# Fitting a minibinder to a rhodanese domain

A surface that mixes greasy and charged side chains poses an awkward chemical problem. A binder has to shield the hydrophobic groups from water without stranding the polar ones beside them. Our site is such a surface, where leucine, isoleucine, valine and methionine share helices with histidine, asparagine, lysine and aspartate. It belongs to a rhodanese domain-containing protein from Deferribacterales.

The target sequence: MSCEPGQVLNADGGGRRNSSIISAADFVKLQPETIQVIDIRTKNDFSKDGLKGAVNIFLHDIVNEADKIDKSRPVYVYCANGSKGSIAVMVLRDLGFEVYNIDGGLNAFKEAGII

The starting binder, 69 residues long: MRRELKERLERLIEAGKLEEVLEAIREAPDVPIKFILGIIRDAMRKAKSDEMRKLIKEIRKELLKIFVP

Folding the sequences together gives this model.
């Protein structure tokens, strides 16, 4: 439990927490069955190199397609470099989801050699 | 100002006037998208026809294009 995102976000000391973002390194430690992963890029981008197990929902459609997302499990969103994921987090949190943006997006996984 | 925008958007959505809704949103660039999404979510909850639900889905998609082109 000590390395899980929720525990990091609750660290003592009273410092500011960034609860809307998870590092690529912390994301890969999560149990796949306990989360949902959404690729918010275009269908074409997803078909080329989308993460295995991810569901593709293009950012512009994400509010209209939110009924495809299970509210009982944390949601992790990613785009190519992480810049558009913050909007996805904001709109999905407004709809009542527990959601995080993967810092650096798909590129962070590629830079780390994880994919 | 936000109350006036809310009332205007509610009126325009009820009247089915998609382009006027989008114009009103574009005229208020400093209003947080979360506030506008709340108005639209309330409109979807109250919608009583498939025509209205289709209109609101289009507003949602066009809204995100305005904020994240």
């Amino acid at each position: 439990m000590s390395c899980e995102p929720g525990q990091v976000l609750n660290a003592d000391g009273g410092g500011r927490r960034n609860s809307s973002i998870i590092s690529a390194a912390d994301f890969v430690k999560l149990q796949p069955e306990t989360i949902q992963v959404i690729d918010i890029r275009t269908k074409n981008d997803f078909s080329k190199d989308g993460l295995k197990g991810a569901v593709n929902i293009f950012l512009h459609d994400i509010v209209n397609e939110a009924d495809k997302i299970d509210k009982s499990r944390p949601v992790y969103v990613y785009c190519a470099n992480g810049s558009k994921g913050s909007i996805a987090v904001m709109v999905l949190r407004d709809l009542g989801f527990e959601v995080y943006n993967i810092d650096g997006g798909l590129n962070a996984f590629k830079e780390a050699g994880i994919i | 100002m936000r109350r006036e925008l809310k009332e205007r958007l509610e009126r325009l959505i009820e009247a089915g006037k998609l382009e006027e809704v989008l114009e009103a949103i574009r005229e208020a660039p400093d209003v947080p998208i979360k506030f506008i999404l709340g108005i639209i979510r309330d409109a979807m909850r109250k919608a009583k026809s498939d025509e209205m639900r289709k209109l609101i889905k289009e507003i949602r998609k066009e809204l995100l294009k305005i904020f994240v082109p």

Every structure and outcome here is computed, with effects judged from the predicted interface and nothing measured. Each round adds mutations to the running best, the leading binder so far. That begins as the starting design, which the prediction cannot place reliably on the target.

1. Is it favourable to combine K57E and K61R in the binder's fourth helix with V68A in its tail? With no reliable pose, the old residues have no known partners. The predicted effect is neutral, and the starting design stays. Reversing one charge, lengthening a basic side chain and trimming a valine leave the binder just as unsettled.

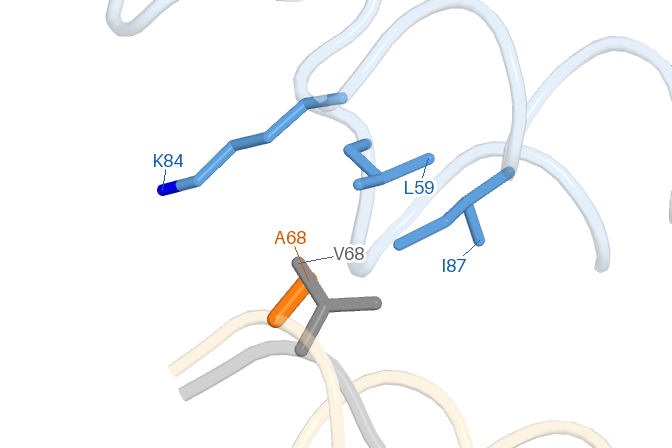
V68A near target Leu59, Lys84 and Ile87, with the old side chain gray, the new one orange and target residues blue. In every panel, a dashed line is a polar contact in that particular model; the text follows the consensus of the predictions, so the two can differ.

2. Which is predicted to bind more strongly, the running best or a variant with L64Y and P69S? Leu64 sits in the fourth helix and Pro69 ends the chain, neither with an established contact. The prediction favours the running best. The variant also lacks a dependable pose, so contacts cannot say whether the bulkier ring or the looser tail is responsible.

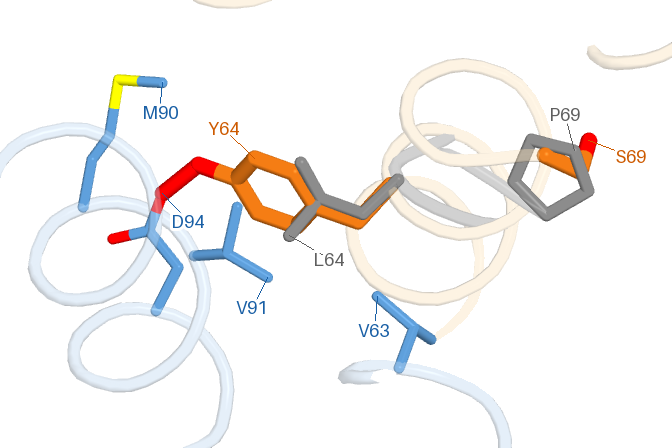
L64Y and P69S on superimposed binders, with target Val63, Met90, Val91 and Asp94.

3. Were the binder to carry V21A, how would it fare? Val21 lies in the second helix, with no known target partner. It would likely be on par with the running best, which stays. Losing two methyl groups here does nothing evident to settle the binder on the target.

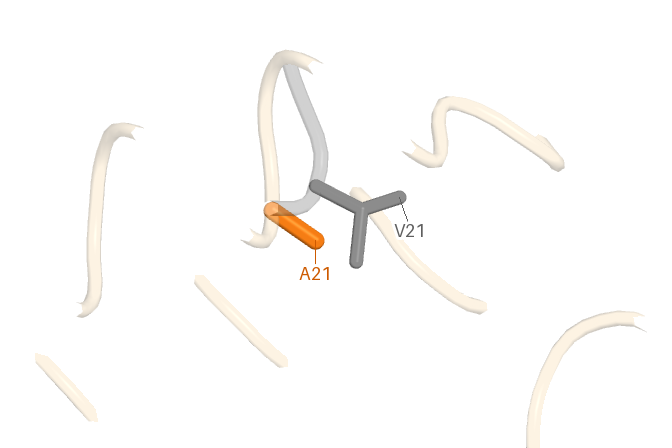
V21A, with no target residue close enough to draw.

4. Do K34G and R60F make a favourable pair? They replace basic residues in the third and fourth helices, neither with an assignable contact. The computed result is neither helpful nor harmful, and the pair is set aside. Phenylalanine offers a hydrophobic ring and glycine tends to loosen a helix, but with the pose still uncertain we cannot separate their effects.

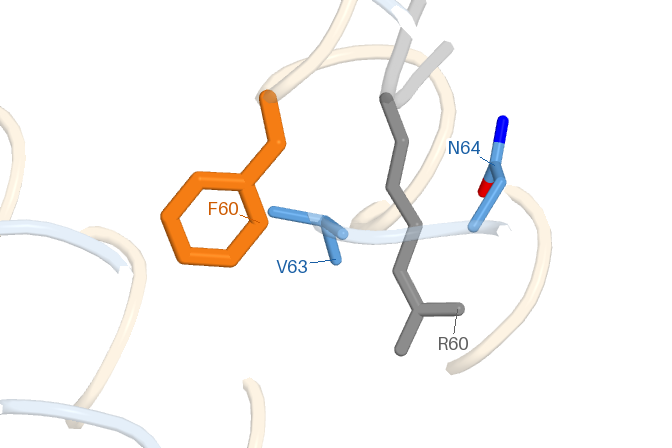
R60F beside target Val63 and Asn64.

5. How does a variant with P29L, K34R and R45K rank against the running best? Pro29 is in a loop, and Lys34 and Arg45 are in the third helix, all without known partners. The variant is predicted to bind more strongly and becomes the running best. The binder now has a credible pose, in which Arg34 grazes target Met90 and Asp94, while Leu29 and Lys45 hold no lasting contact. Such a light touch explains little, and no single mutation can take the credit.

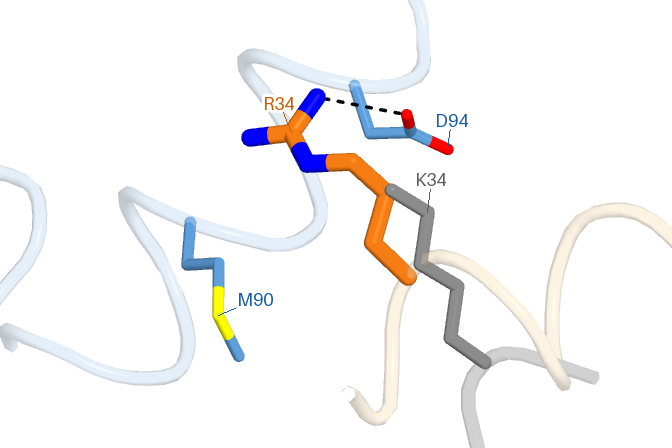
K34R beside target Met90 and Asp94.

6. What would K65R and V68P do to the binder? Lys65 rests against target His60. Val68 nestles among target Leu59, Lys84 and Ile87 and makes a backbone hydrogen bond to His60. The variant would likely fare far worse, and it loses its defined pose. Proline is a plausible culprit, since it restricts the backbone and has no amide hydrogen to donate, but Arg65 may contribute too.

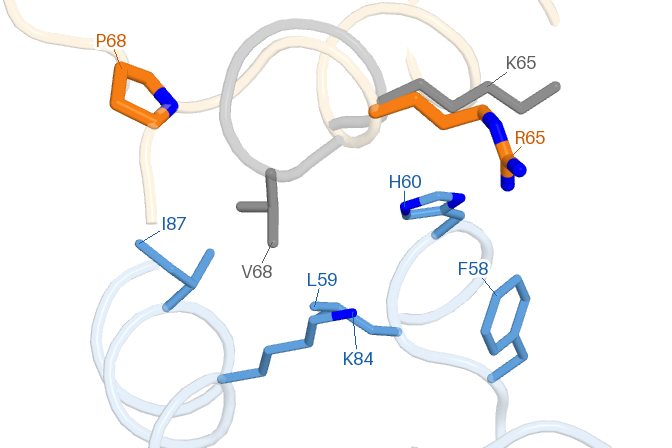
V68P and K65R on superimposed binders, with target Phe58, Leu59, His60, Lys84 and Ile87.

7. Is the combination of L37S, R41A and K65H favourable? In the third helix, Leu37 leans on target Val91 and Arg41 forms a salt bridge with target Asp94, while Lys65 meets target His60. No, it is predicted to be strongly unfavourable, and no reliable pose remains. Serine gives up hydrophobic bulk and alanine cannot pair with an acid, so the third helix probably loses two footholds, though the three effects are entangled.

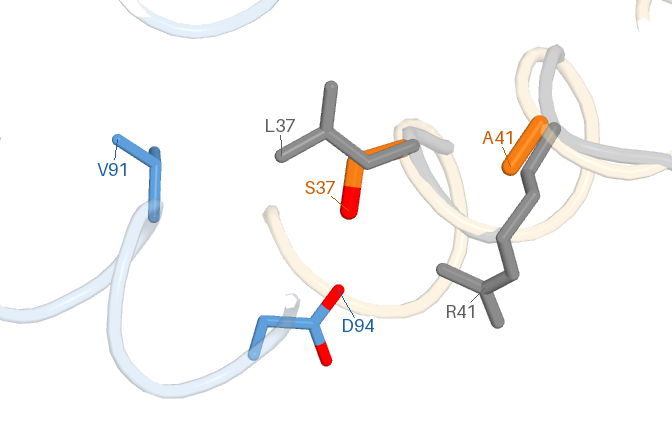
L37S and R41A on superimposed binders, with target Val91 and Asp94.

8. Which ranks higher, the running best or a variant with K57V, R60Y and K65L? Lys57 touches target Asn64 and shares a backbone hydrogen bond with it, Arg60 lies against target Val63 and Asn64, and Lys65 against target His60. Neither, as they look equivalent in the prediction, so the running best stays. Val57 now meets target Val63, Tyr60 reaches target Val91 and hydrogen bonds to Asp94, and Leu65 keeps the histidine contact. However, binder Leu37, Lys61 and Leu64 lose their respective partners, Val91, Asp61 and His60. The gains and losses may simply cancel.

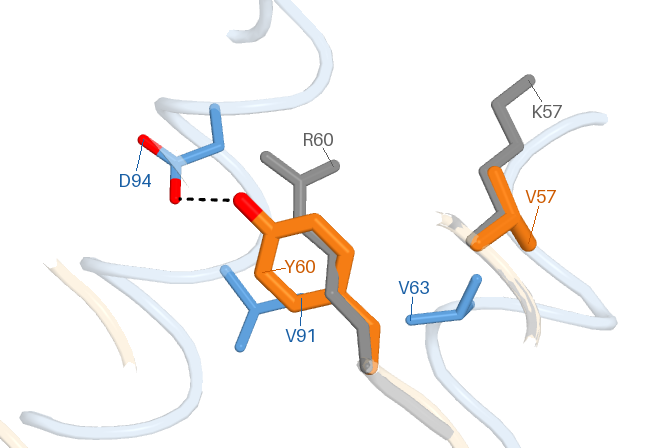
R60Y and K57V on superimposed binders, with target Val63, Val91 and Asp94.

9. How would the binder fare with L64N alone? Leu64 sits against target His60. The prediction is far worse, with no trustworthy pose. Asparagine is close to leucine in size, but its amide needs hydrogen bond partners and suits a helix less well. This position seems to need a hydrophobic side chain.

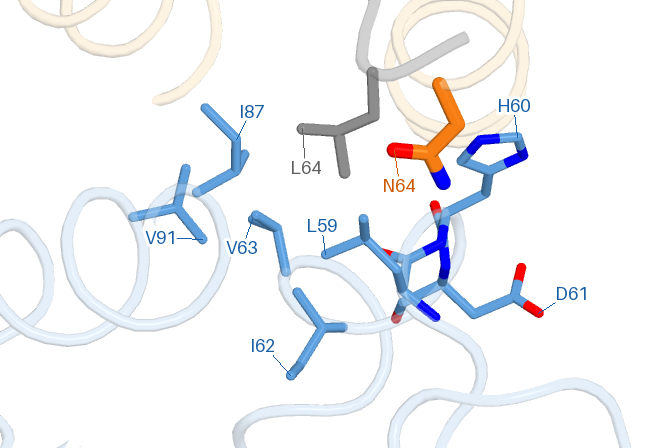
L64N on superimposed binders, with target Leu59 to Val63, Ile87 and Val91.

10. Is R34E a favourable change? Arg34 only brushes target Met90 and Asp94. No, it is computed to be unfavourable, and the pose becomes uncertain. Glutamate would bring a negative charge near the target's aspartate, so repulsion is a reasonable guess. Charge can matter even where direct contact is slight.

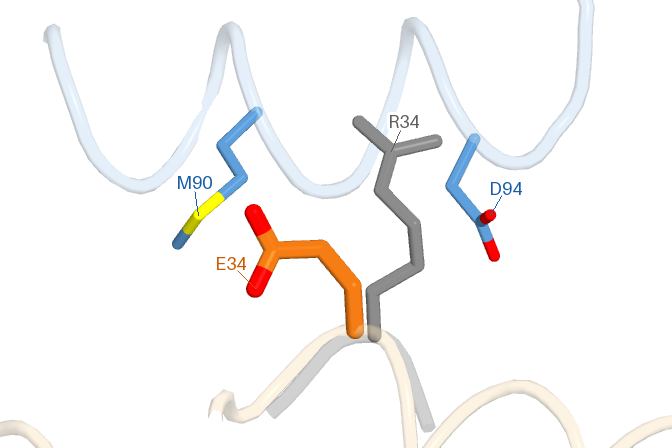
R34E beside target Met90 and Asp94.

11. Is P69R or the running best expected to bind more strongly? The terminal Pro69 makes glancing contact with target Lys84. The running best is predicted to be stronger, and the variant has no settled placement. Proline may help hold the tail in shape, and arginine could additionally be repelled by the target's lysine.

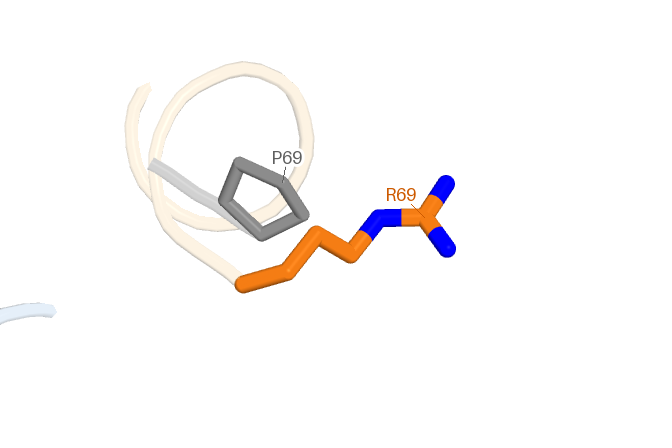
P69R, with no target residue close enough to draw.

12. Were the binder to carry R60Y by itself, how would it do? Arg60 lies against target Val63 and Asn64. It would likely do far better, and this variant becomes the running best. Tyr60 spans target Val63 and Val91, while binder Lys57 gives up its backbone hydrogen bond to Asn64 and gains contact with Val63. A broad ring probably covers two valines better than a charged arginine does. The same mutation appeared in round 8, which suggests that K57V, K65L or both offset its benefit there.

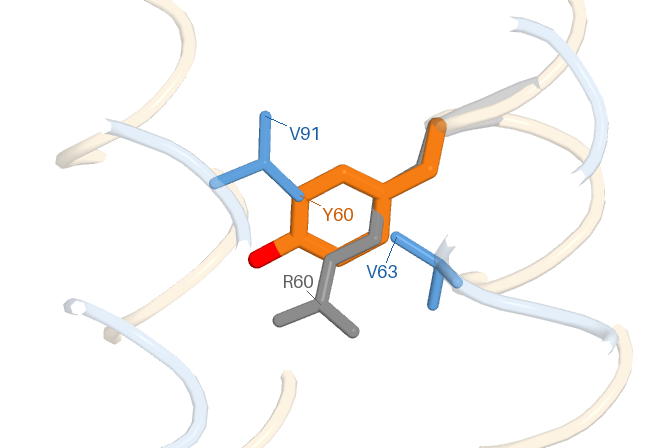
R60Y on superimposed binders, with target Val63 and Val91.

13. Is R41H predicted to favour binding? Arg41 presses against target Asp94 and forms a salt bridge with it. No, the predicted loss is large. His41 still touches and hydrogen bonds to Asp94, but the salt bridge is gone and the pose shifts. Binder Leu37 leaves target Val91, and binder Lys57 and Tyr60 leave target Val63. New contacts with target Ser86, Asp94 and Leu95 do not make up for it. Short and mostly uncharged, histidine apparently cannot hold the binder where arginine does.

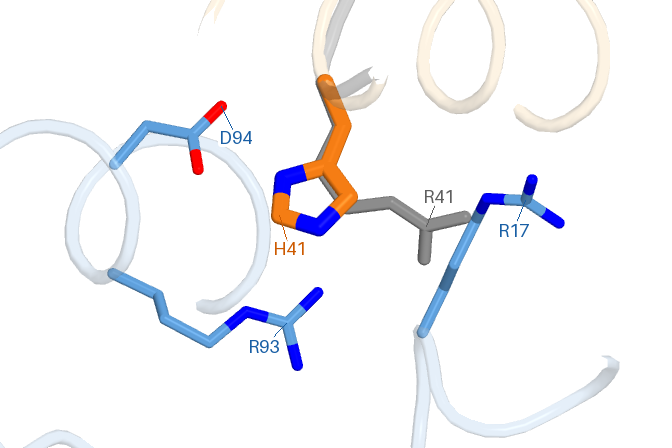
R41H on superimposed binders, with target Arg17, Arg93 and Asp94.

14. Where does a variant with R41K and K61Q rank? Arg41 and Lys61 form salt bridges with target Asp94 and Asp61, respectively. The running best is expected to bind more strongly. Lys41 touches Asp94 without bridging to it, and Gln61 trades its ion pair for hydrogen bonds to the backbone of target His60, Val63 and Asn64. Binder Tyr60 moves from Val63 toward Asp94, and binder Leu37 and Leu64 lose their contacts. The added hydrogen bonds seem a poor exchange for two salt bridges and that packing, though neither mutation is isolated.

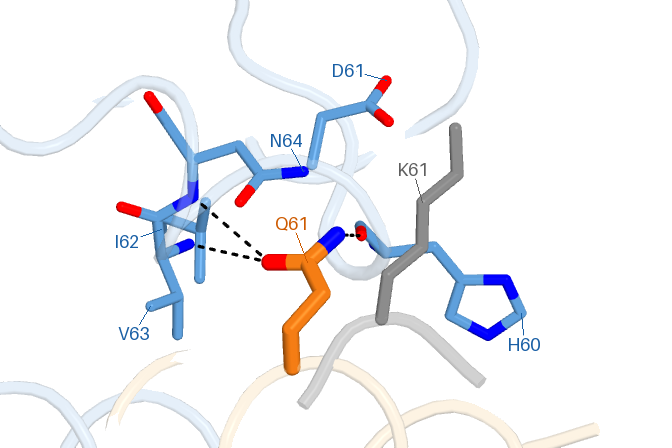
K61Q beside target His60, Asp61, Ile62, Val63 and Asn64.

15. How would R34K, S49N and Y60M fare together? Arg34 now rests on target Met90, close to the like charge of target Arg16. Ser49 is in a loop with no regular partner, and Tyr60 covers target Val63 and Val91. They would likely fare far worse. Lys34 and Met60 retain those packing partners and Asn49 finds none, but binder Lys61 loses its salt bridge. Flexible methionine may fit less snugly than a ring, although the contacts only partly explain so large a drop.

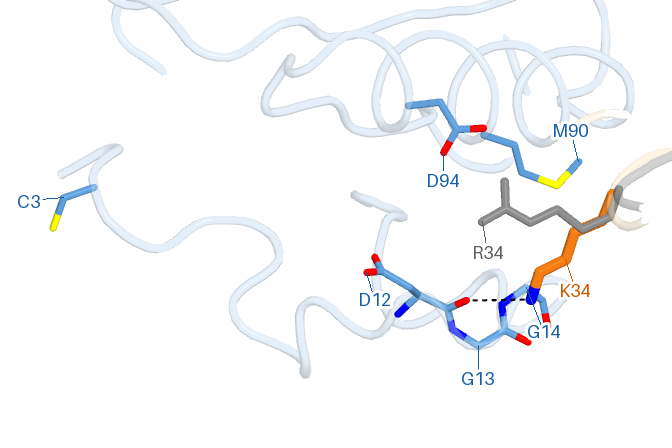
R34K with target Cys3, Asp12, Gly13, Gly14, Met90 and Asp94.

16. Are R2E, K57I and L64H favourable as a set? Arg2, in the first helix, has no stable target contact, while Lys57 touches target Val63 and Leu64 touches target His60. No, they are predicted to be very unfavourable, and the binder can no longer be placed reliably. Another polar replacement for Leu64 echoes round 9, making histidine the natural suspect without clearing the other two.

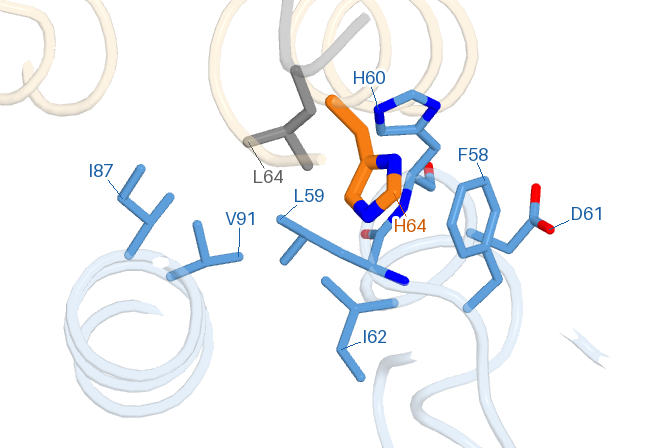
L64H on superimposed binders, with target Phe58 to Ile62, Ile87 and Val91.

17. Which is predicted to be stronger, R2Y or the running best? Arg2 has no consistent partner on the target. The two look equivalent in the prediction, so arginine stays. Tyr2 finds no lasting contact either, and a ring presumably adds little when it has nothing to cover.

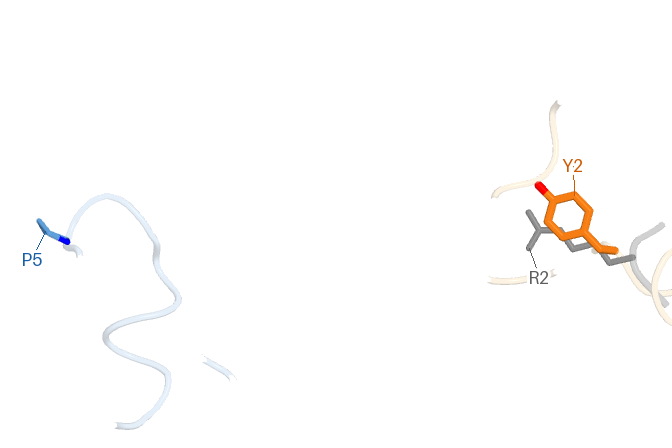
R2Y with target Pro5.

18. What if the binder carried M1S and I25L? Met1 opens the chain and Ile25 sits in the second helix, neither in sustained contact with the target. The variant is predicted to bind better than the running best, and both mutations are kept. Ser1 and Leu25 also stay off the interface, so contacts do not explain the gain. An effect on the binder's own fold is possible.

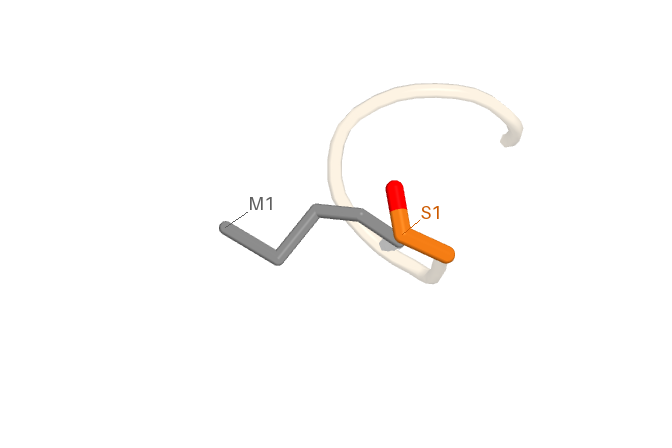
M1S, with no target residue close enough to draw.

The best design overall comes from round 18 and carries M1S, I25L, P29L, K34R, R45K and R60Y. Its modelled interface is confident, and it is predicted to bind far better than the starting design.

Its sequence: SRRELKERLERLIEAGKLEEVLEALREALDVPIRFILGIIRDAMKKAKSDEMRKLIKEIYKELLKIFVP

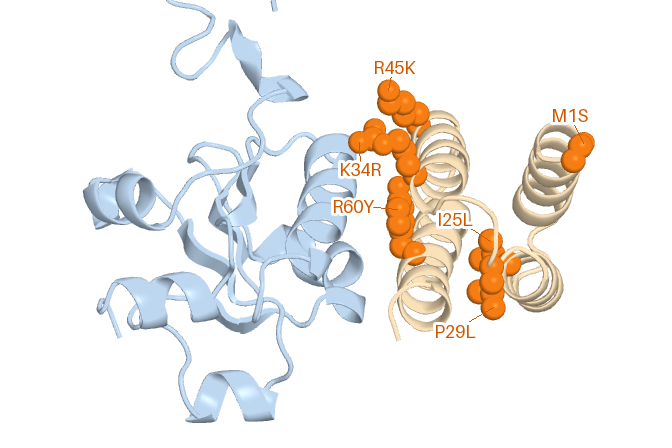
The final complex, with the target pale blue, the binder pale orange and side chains that differ from the start as orange spheres.

So what does this target want? The predictions favour a hydrophobic centre supplied by the binder's third and fourth helices. A tyrosine ring at position 60 covers target Val63 and Val91, with leucines at 37 and 64 against target Val91 and His60. In the tail, Val68 fits among target Leu59, Lys84 and Ile87, and Pro69 makes a backbone hydrogen bond with Lys84.

Around that centre, they favour long, basic side chains: Arg41 paired with target Asp94, Lys61 with target Asp61, and Arg34, Lys57 and Lys65 lying against target Met90, Val63 and His60, respectively. Support is firmest at positions 34, 41, 60, 64 and 69, where single mutations changed the outcome.

The predictions argue against a polar residue at 64, an acid at 34, histidine at 41 and arginine at 69. Proline at 68 and methionine at 60 are also suspect, though each was tried only in combination. In these models, extra hydrogen bonds do not repay the loss of salt bridges and hydrophobic packing.